# Fitting a nanobody to dephospho-CoA kinase

How can one binder satisfy both charged and oily groups? This site on a Lactobacillaceae dephospho-CoA kinase sets aspartates and exposed backbone beside valines and phenylalanines. Polar groups need partners when they give up water, while hydrocarbon needs a close fit.

Target: MTVILGLTGGIASGKSTVSRYLNEFGFPVVDADIIAREVVEPGTIGLQQIIATFSEAVLKADGHLNRQYLGRIVFGQSKELAKLTKITAPLIRETITKRLQLLKEKKASLIVLDVPLMFETGYDKLTDVTLLVEIPKELQLQRLMRRDQLTYTAALARINTQWPLAKKRALADVVIDNSGTVAQTKQQMLDFLKQNHFV

Starting nanobody: QVQLQESGGGLVQAGGSLRLSCAASGSIESIRRQGWYRQAPGKQRELLASIARKGLIQYADSVKDRFTISRDNAKNTVYLQINSLKPEDTAVYYCNSRGRDESDSTLQYWGQGTQVTVSS

Computed backbone of the complex, before any changes:
């Protein structure tokens, strides 16, 4: 019986620590960020539709999407961002769904669905269990400010674009605390895997 | 709406066992996770065990060797088998269910609780 484990975490929560650990066990990972890039690579319908909507000016000389240029077009422009999302979101969802189904047909015991905005996008509804990598908001702010060299106000604004931690915690099935050491985070994940006989 | 009805609490001697039951009714298809909590006087309510879709379980460290959660899907009933009971296990035990509705709101329901009292 295949289990789909949804993995998520807020900005600067350290979700990658858990994702990497799960990958070390050999569990297949369906990564939404990777798929988001793939659906707009050269030769895809996604890129064709972006060009039709935003012009060929969005292309680099090598035919790849100029993500920085497109980002400037849609940043702070809700109408333009909606146009881009209307193209990409269905393609990402279709690709995720097909890969999950293929892995189920191959009888994988555990599939990791890795989505940064899992609850905000509703992808948790495709999962059997959701795992939230969490740190206190104060630590999240400190890590984000240091990593990205942001002011307090700028870091807070970025955190506030996501749903509040309390709402995510209420929706999550399992919470992994990443406020301590990497070893402590790994032990929490290992305990879950052992309790449910995945390892 | 989900309704939860607990049973199985009572007075038991130390070393004894009880099986708590939580029958769910109503919109049970919305349930994503069910769990057991307890609350001793003057203490915060603590999660003991939970069971999610496909029978995925989680136990609190304090009880993982003595307590067993299970579910009978045909009866929509979650059980907590509590063994080797100690006086410090005396508490009100609560059943909980959680899910998510179409409006992205958390749907959480609690039973009324059942008292477990362990005599020395």
């Amino acid at each position: 019986m295949t289990v789909i484990l949804g993995l998520t975490g807020g900005i600067a929560s350290g979700k990658s620590t858990v994702s990497r650990y799960l990958n070390e066990f050999g569990f297949p990972v369906v990564d939404a960020d990777i798929i988001a890039r793939e659906v707009v690579e050269p030769g895809t319908i996604g890129l064709q539709q972006i060009i039709a909507t935003f012009s060929e000016a969005v292309l680099k000389a090598d035919g790849h999407l100029n993500r920085q240029y497109l980002g400037r077009i849609v940043f702070g422009q809700s109408k333009e961002l909606a146009k881009l999302t209307k193209i990409t979101a269905p393609l990402i969802r279709e690709t995720i769904t097909k890969r999950l189904q293929l892995l189920k047909e191959k009888k994988a015991s555990l599939i990791v669905l890795d989505v940064p905005l899992m609850f905000e996008t509703g992808y948790d509804k495709l999962t059997d269990v959701t795992l939230l990598v969490e740190i206190p908001k104060e630590l999240q702010l400190q890590r984000l400010m240091r990593r990205d060299q942001l002011t307090y106000t700028a870091a807070l604004a970025r955190i506030n674009t996501q749903w509040p931690l309390a709402k995510k915690r209420a929706l999550a099935d399992v919470v992994i605390d990443n406020s301590g050491t990497v070893a402590q985070t790994k032990q929490q994940m290992l305990d879950f895997l052992k309790q449910n006989h995945f390892v | 709406q989900v309704q939860l009805q607990e049973s199985g609490g009572g007075l038991v001697q130390a070393g004894g066992s009880l099986r708590l039951s939580c029958a769910a009714s109503g919109s049970i298809e919305s349930i994503r996770r069910q769990g057991w909590y307890r609350q001793a006087p003057g203490k915060q309510r603590e999660l003991l065990a939970s069971i999610a879709r496909k029978g995925l379980i989680q136990y609190a460290d304090s009880v993982k060797d003595r307590f067993t959660i299970s579910r009978d899907n045909a009866k929509n009933t979650v059980y907590l088998q509590i063994n080797s009971l100690k006086p410090e296990d005396t508490a009100v035990y609560y059943c909980n269910s959680r899910g998510r509705d179409e409006s992205d709101s958390t749907l959480q329901y609690w039973g009324q609780g059942t008292q477990v009292t362990v005599s020395s």

Every structure and effect here comes from computation, not experiment. Numbering is sequential along each chain. Mutations are always in the binder, and the residues they contact are the target's. Each variant is compared with the parent sequence, the best design so far.

## The loops and the target's aspartates

Problem: R53 rests on D128, L56 on a hydrophobic patch around V129, and D101 grazes K125. R100 pairs with D124 and hydrogen-bonds to F119's backbone. R53K, L56K, R100H and D101E: keep or toss, by predicted binding?

Solution: Toss; predicted binding worsens greatly. No reliable pose emerges. Charge in the patch and a weakened D124 pairing are both plausible causes.

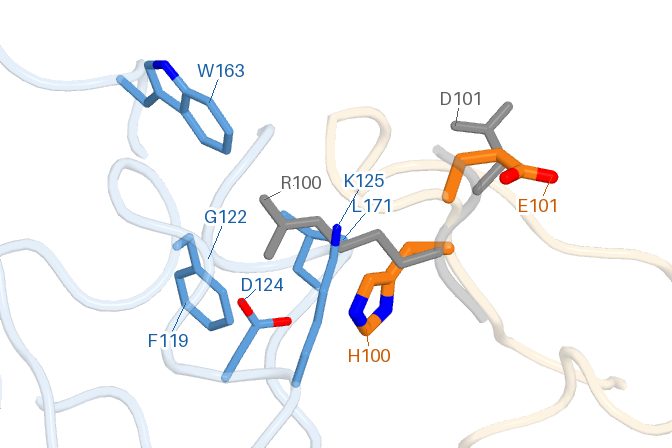
R100H and D101E overlaid on the parent's pose near target D124 and K125, with old side chains gray, new ones orange and target residues blue. Each close-up shows one of several predicted models, with close polar atoms joined by dashes; the discussion ignores those that don't recur across predictions.

Problem: R33 in CDR1 forms a salt bridge with D173. Does R33W give the target a stronger predicted partner?

Solution: Yes, a stronger one is predicted, and it becomes the parent sequence. Tryptophan packs on D173 and hydrogen-bonds to its backbone. Binder R53 takes over the salt bridge, although binder R32 loses its hydrogen bonds. The ring probably adds surface while the charge stays paired.

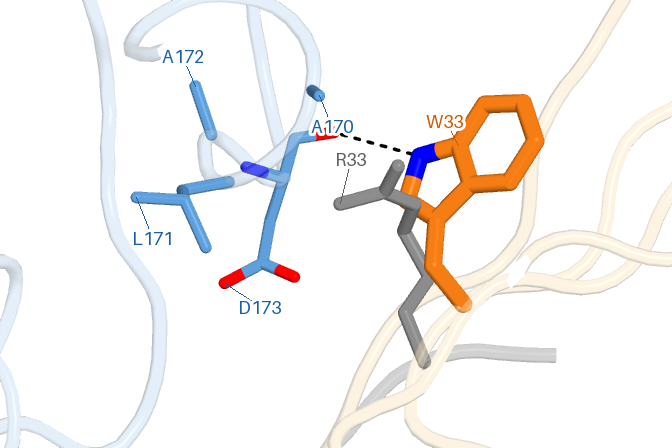
R33W beside target A172 and D173.

Problem: S50 grazes D173 and A52 packs against it, while R100 pairs with D124 and D104 with K125. What do S50Y, A52R, R100K and D104Y do to modelled binding?

Solution: They weaken it severely, leaving no dependable pose. Larger residues at 50 and 52 may crowd D173.

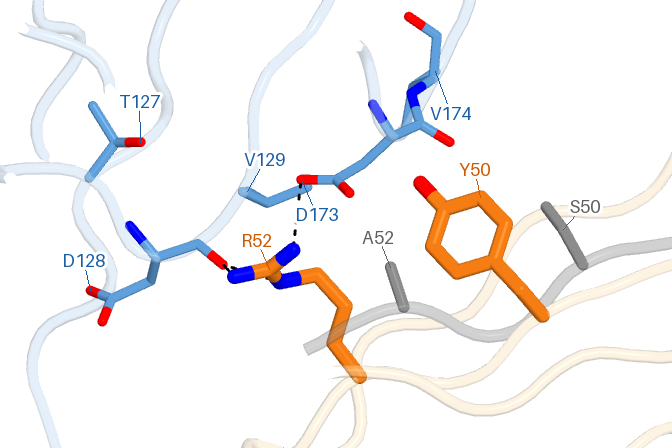
A52R and S50Y near target V129 and D173.

Problem: K54 pairs with D128 and L56 covers the patch, while S50 brushes D173 and G55 brushes N196. What are S50R, K54V, G55Q and L56T likely to do to predicted binding?

Solution: Likely diminish it sharply. The model cannot place this variant convincingly, perhaps because a salt bridge and hydrophobic cover are lost together.

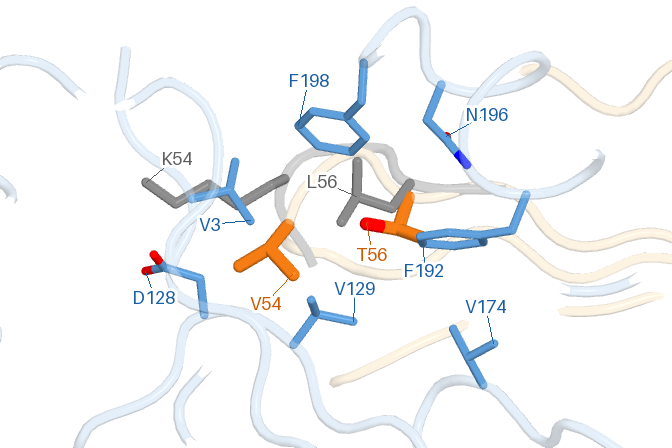
L56T and K54V overlaid on the parent's pose near target D128, V129 and F192.

Problem: R32 now only skims D173. Would one expect R32K to bind less well than the parent sequence?

Solution: Yes, weaker binding is predicted. Lysine holds no lasting contact. So small a loss hardly explains the result, though arginine's earlier hydrogen bonds suggest that charge alone is insufficient.

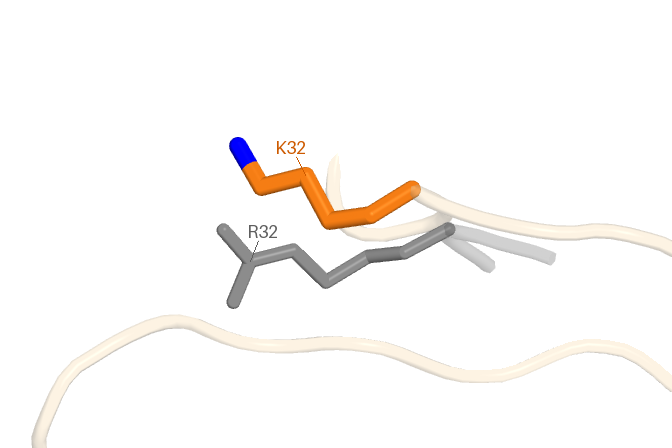
R32K, with no target residue close enough to draw.

## CDR2 and its neighbors

Problem: W33 and A52 lie against D173, G55 grazes N196, and Q58 touches V174 and bonds to V175's backbone. Suppose W33F, A52G, G55D and Q58T were introduced. What would happen to predicted binding?

Solution: Probably little change, so the parent stays. F33 packs without a hydrogen bond, G52 loses contact and T58 meets F192. Binder R32 regains its hydrogen bonds, possibly offsetting the losses.

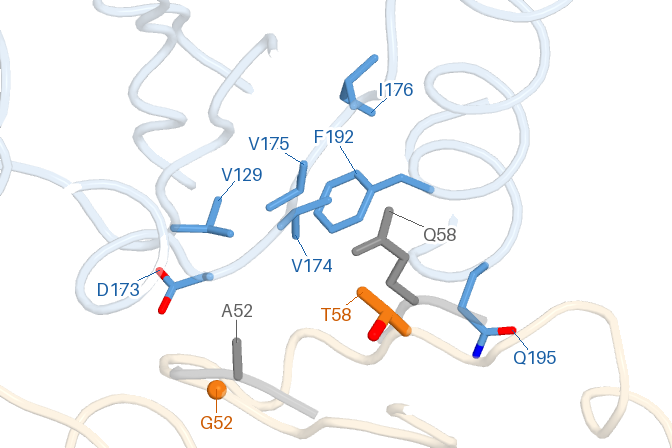
Q58T and A52G near target D173, V174 and F192.

Problem: R53 bonds to the T127 and D128 backbone and pairs with D173. L56 covers the patch, while S50 and G55 make glancing contacts. S50N, R53D, G55D and L56I: keep or toss, by predicted binding?

Solution: Either; predicted binding is about equal, and the parent stays. D53 hardly engages, but N50 bonds to D173's backbone and I56 also reaches V3. These gains may compensate, or R53 may matter less than its contacts suggest.

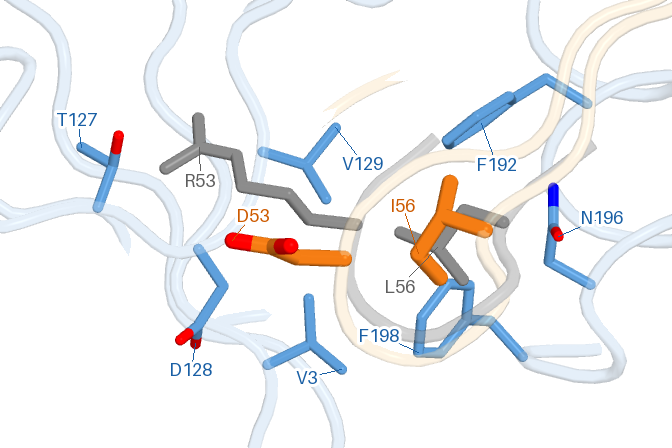
L56I and R53D near target V3, D128 and V129.

Problem: R53 and K54 engage D128, S50 skims D173, and Y59 rests on Q195. Do S50D, R53Y, K54E and Y59N make a stronger predicted partner?

Solution: No, a far weaker one is predicted, with no trustworthy pose. New acids facing D128 and D173 could be repelled.

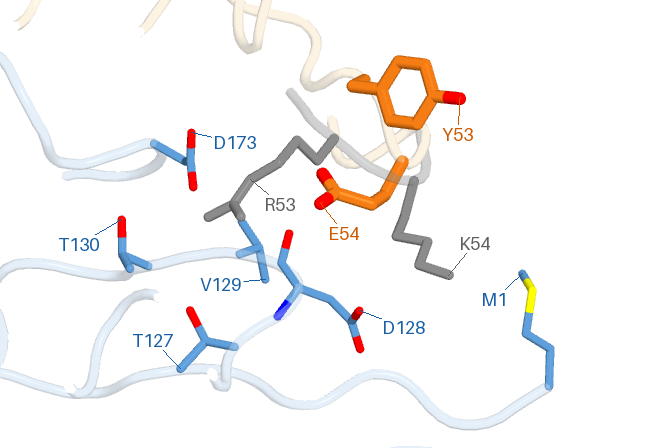
R53Y and K54E overlaid on the parent's pose near target D128 and D173.

Problem: S50 and R53 meet D173, Q58 touches V174, and R98 brushes R169, A170 and A172. What do S50Y, R53A, Q58R and R98Y do to modelled binding?

Solution: They weaken it greatly, and the pose becomes uncertain. S50Y recurs from an earlier steep drop, suggesting crowding, but is never tested alone.

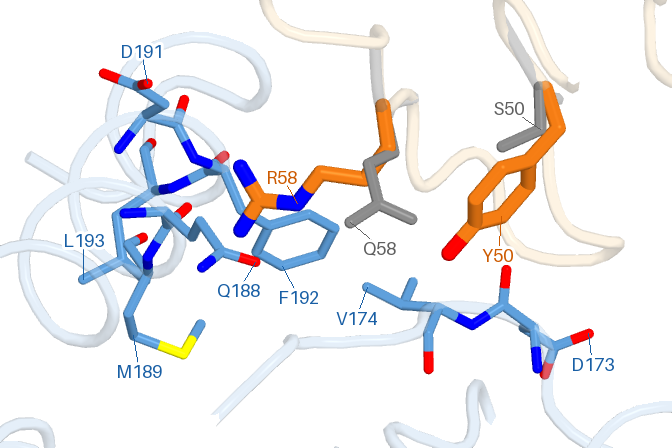
Q58R and S50Y overlaid on the parent's pose near target D173, V174 and F192.

Problem: A52 touches D173, L56 covers the patch, and I57 touches Q195 and bonds through its backbone to N196. E29 has no stable contact. What are E29S, A52V, L56I and I57V likely to do to predicted binding?

Solution: Likely enhance it, and all four carry forward. V52 adds V129, I56 adds V3, V57 keeps the backbone bond and S29 stays clear. Binder R32 bonds to T127 again as binder R53 releases D173. Fuller hydrophobic packing may help, though no mutation is isolated.

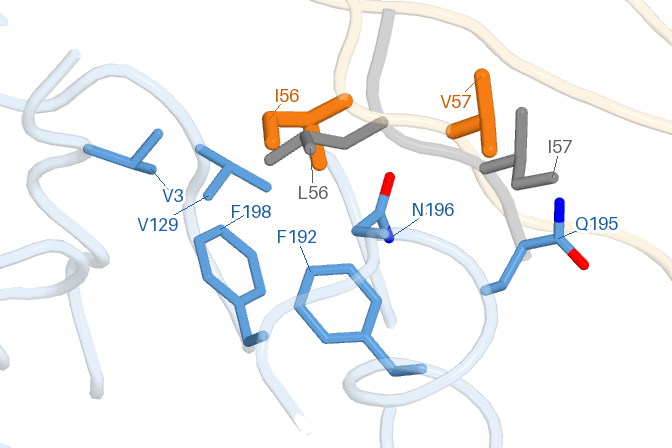
L56I and I57V near target V3, F192 and N196.

Problem: Q58 touches V174, D104 pairs with K125, T106 grazes A170 and L171, and Q34 makes no lasting contact. Would Q34T, Q58F, D104G and T106A be expected to weaken binding?

Solution: No; better binding is predicted, and this becomes the parent sequence. F58 packs on V174 and A106 on L171, while T34 and G104 hold no contact. Nonpolar packing perhaps outweighs the lost salt bridge.

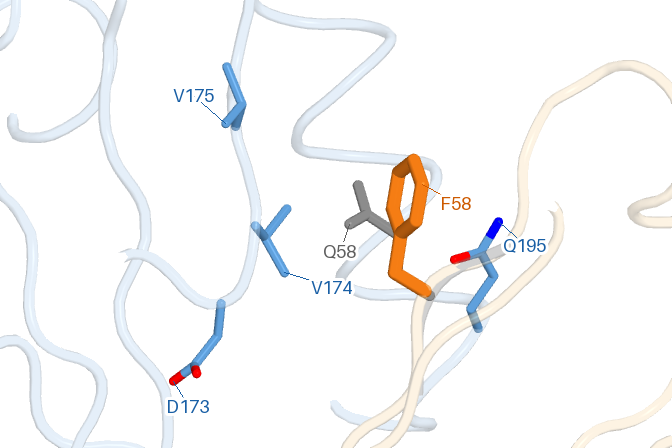
Q58F beside target V174 and Q195.

## The acidic edge, the rim and the hydrophobic patch

Problem: R32 now bonds to T127 and the D124 and T127 backbone, and pairs with D173. Suppose R32D were introduced. What would happen to predicted binding?

Solution: It would probably weaken greatly. Aspartate disengages, and binder R100 loses F119 and L171. A short acid cannot donate arginine's hydrogen bonds and is presumably repelled here.

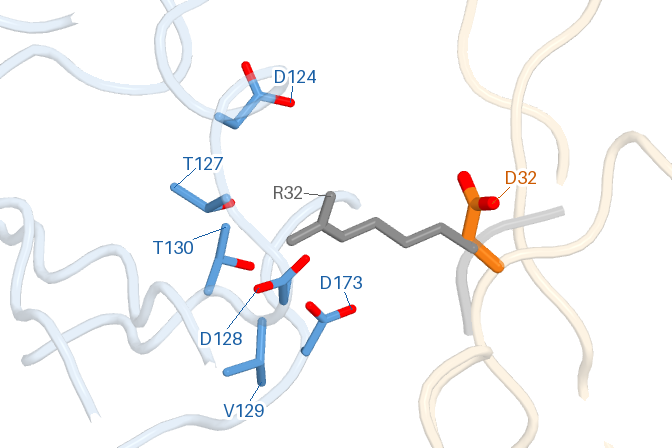
R32D near target D124, T127 and D173.

Problem: R98 in CDR3 only brushes R169, A170 and A172. R98K: keep or toss, by predicted binding?

Solution: Either; predicted binding is essentially unaffected, so R98 stays. Lysine bonds to the R169 and A172 backbone and packs on A170, but these bonds may merely replace ones to water.

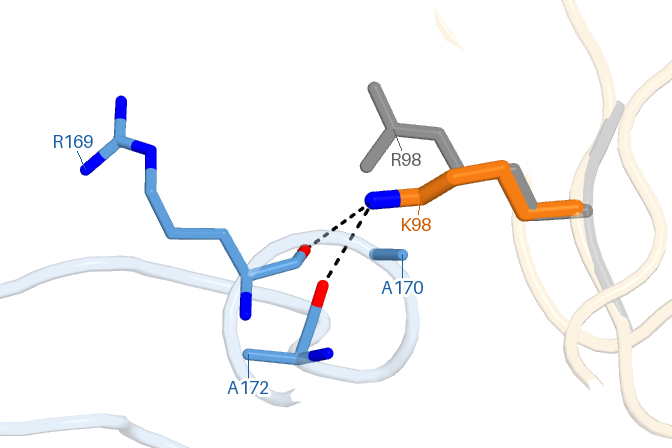
R98K beside target R169, A170 and A172.

Problem: R32, K54 and R100 pair with D173, D128 and D124 respectively, and G55 skims N196. Do R32I, K54D, G55L and R100Q make a stronger predicted partner?

Solution: No, a much weaker one is predicted, without a credible pose. Stripping the aspartates of their positive partners is the likely cause.

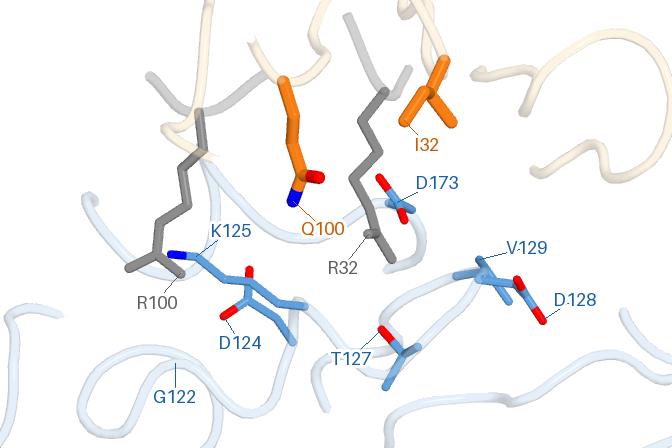
R32I and R100Q near target D124, T127 and D173.

Problem: Y59 rests on Q195. What does Y59F do to modelled binding?

Solution: Nothing notable; modelled binding holds steady and Y59 stays. Phenylalanine keeps the contact, suggesting that the hydroxyl contributes little.

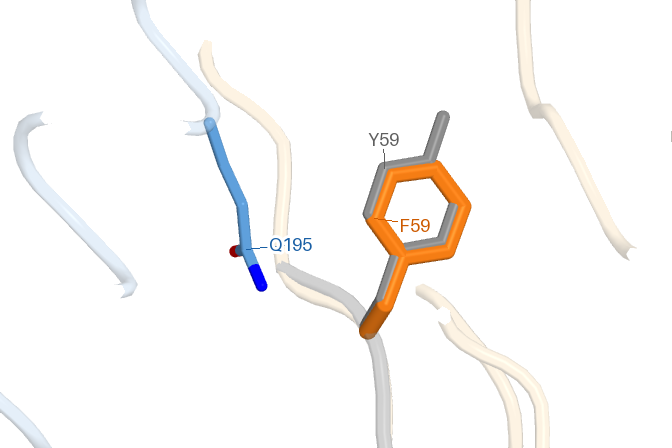
Y59F beside target Q195.

Problem: I56 packs against V3, V129, F192 and F198. What is I56N likely to do to predicted binding?

Solution: Likely diminish it. Asparagine keeps the valines but loses both phenylalanines, and binder V52 slips off V129. A polar amide seems a poor cover for this oily surface.

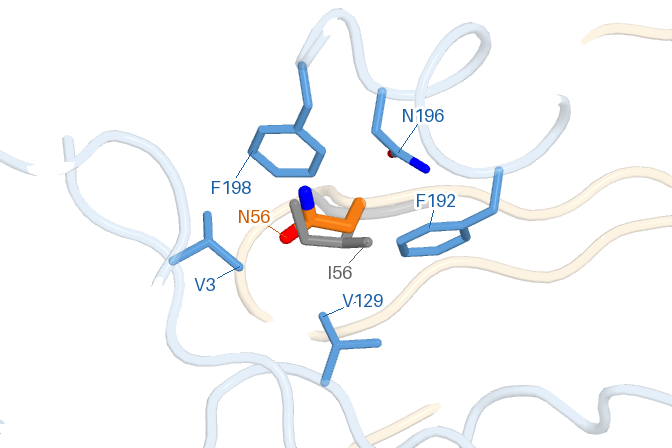
I56N near target V129, F192 and F198.

Problem: I56 fills the patch, A106 packs on L171, G99 grazes L171 and S50 grazes D173. Would S50H, I56R, G99A and A106S be expected to weaken binding?

Solution: Yes, far weaker binding is predicted, with no reliable pose. Charge at 56 and bulk at 50 are again suspects.

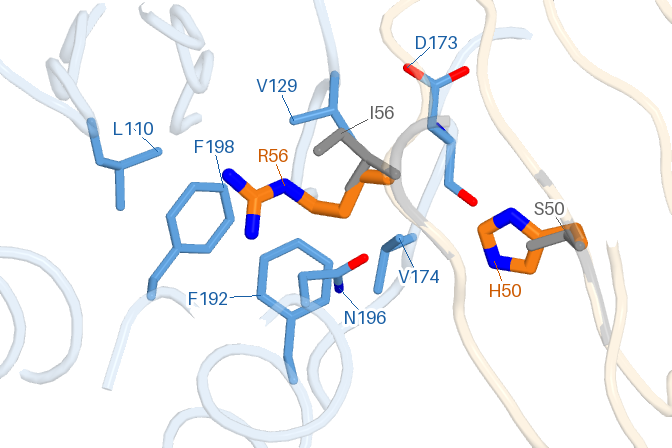
I56R and S50H overlaid on the parent's pose near target V129, D173 and F192.

Problem: R32 spans D124, T127 and D173. Suppose R32N were introduced. What would happen to predicted binding?

Solution: It would probably weaken. Asparagine holds no contact, and binder V52 loses V129. The drop is milder than with aspartate, consistent with lost reach and pairing without added repulsion.

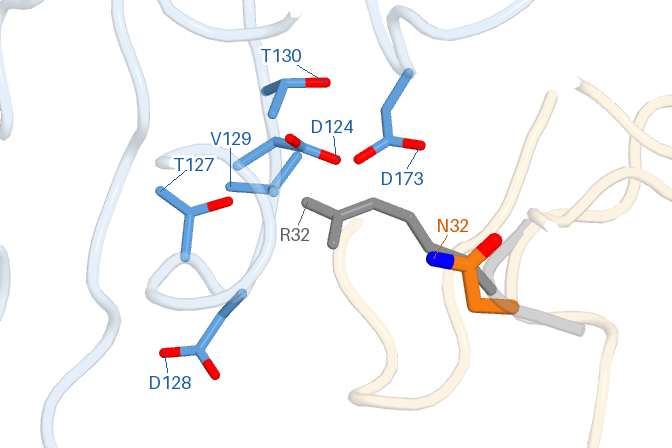
R32N near target D124, T127 and D173.

## The whole interface

The best design carries E29S, R33W, Q34T, A52V, L56I, I57V, Q58F, D104G and T106A. It is predicted to bind far better than the start, with a confidently modelled interface.

Final sequence: QVQLQESGGGLVQAGGSLRLSCAASGSISSIRWTGWYRQAPGKQRELLASIVRKGIVFYADSVKDRFTISRDNAKNTVYLQINSLKPEDTAVYYCNSRGRDESGSALQYWGQGTQVTVSS

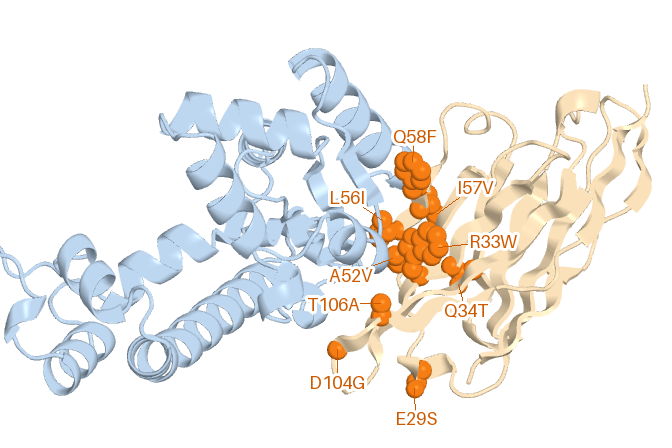
The final complex, with the target pale blue, the binder pale orange and side chains that differ from the start as orange spheres.

The predictions favor positive partners for the target's aspartates. Binder R32 has the clearest support, since lysine, asparagine and aspartate all fare worse. Binder K54 pairs with D128 and R100 with D124, though both are changed only alongside other mutations.

They also favor tryptophan at binder position 33 against D173, and isoleucine or leucine at 56 on the patch of V3, V129, F192 and F198. Nonpolar side chains at 52, 58 and 106 accompany the gains, and the backbone at 57 holds target N196. Binder positions 59 and 98 tolerate conservative swaps.

The modelled results argue against an acid at binder position 32 and a polar side chain at 56. Less certainly, they warn against an acid at 54, charge at 56 and bulk at 50.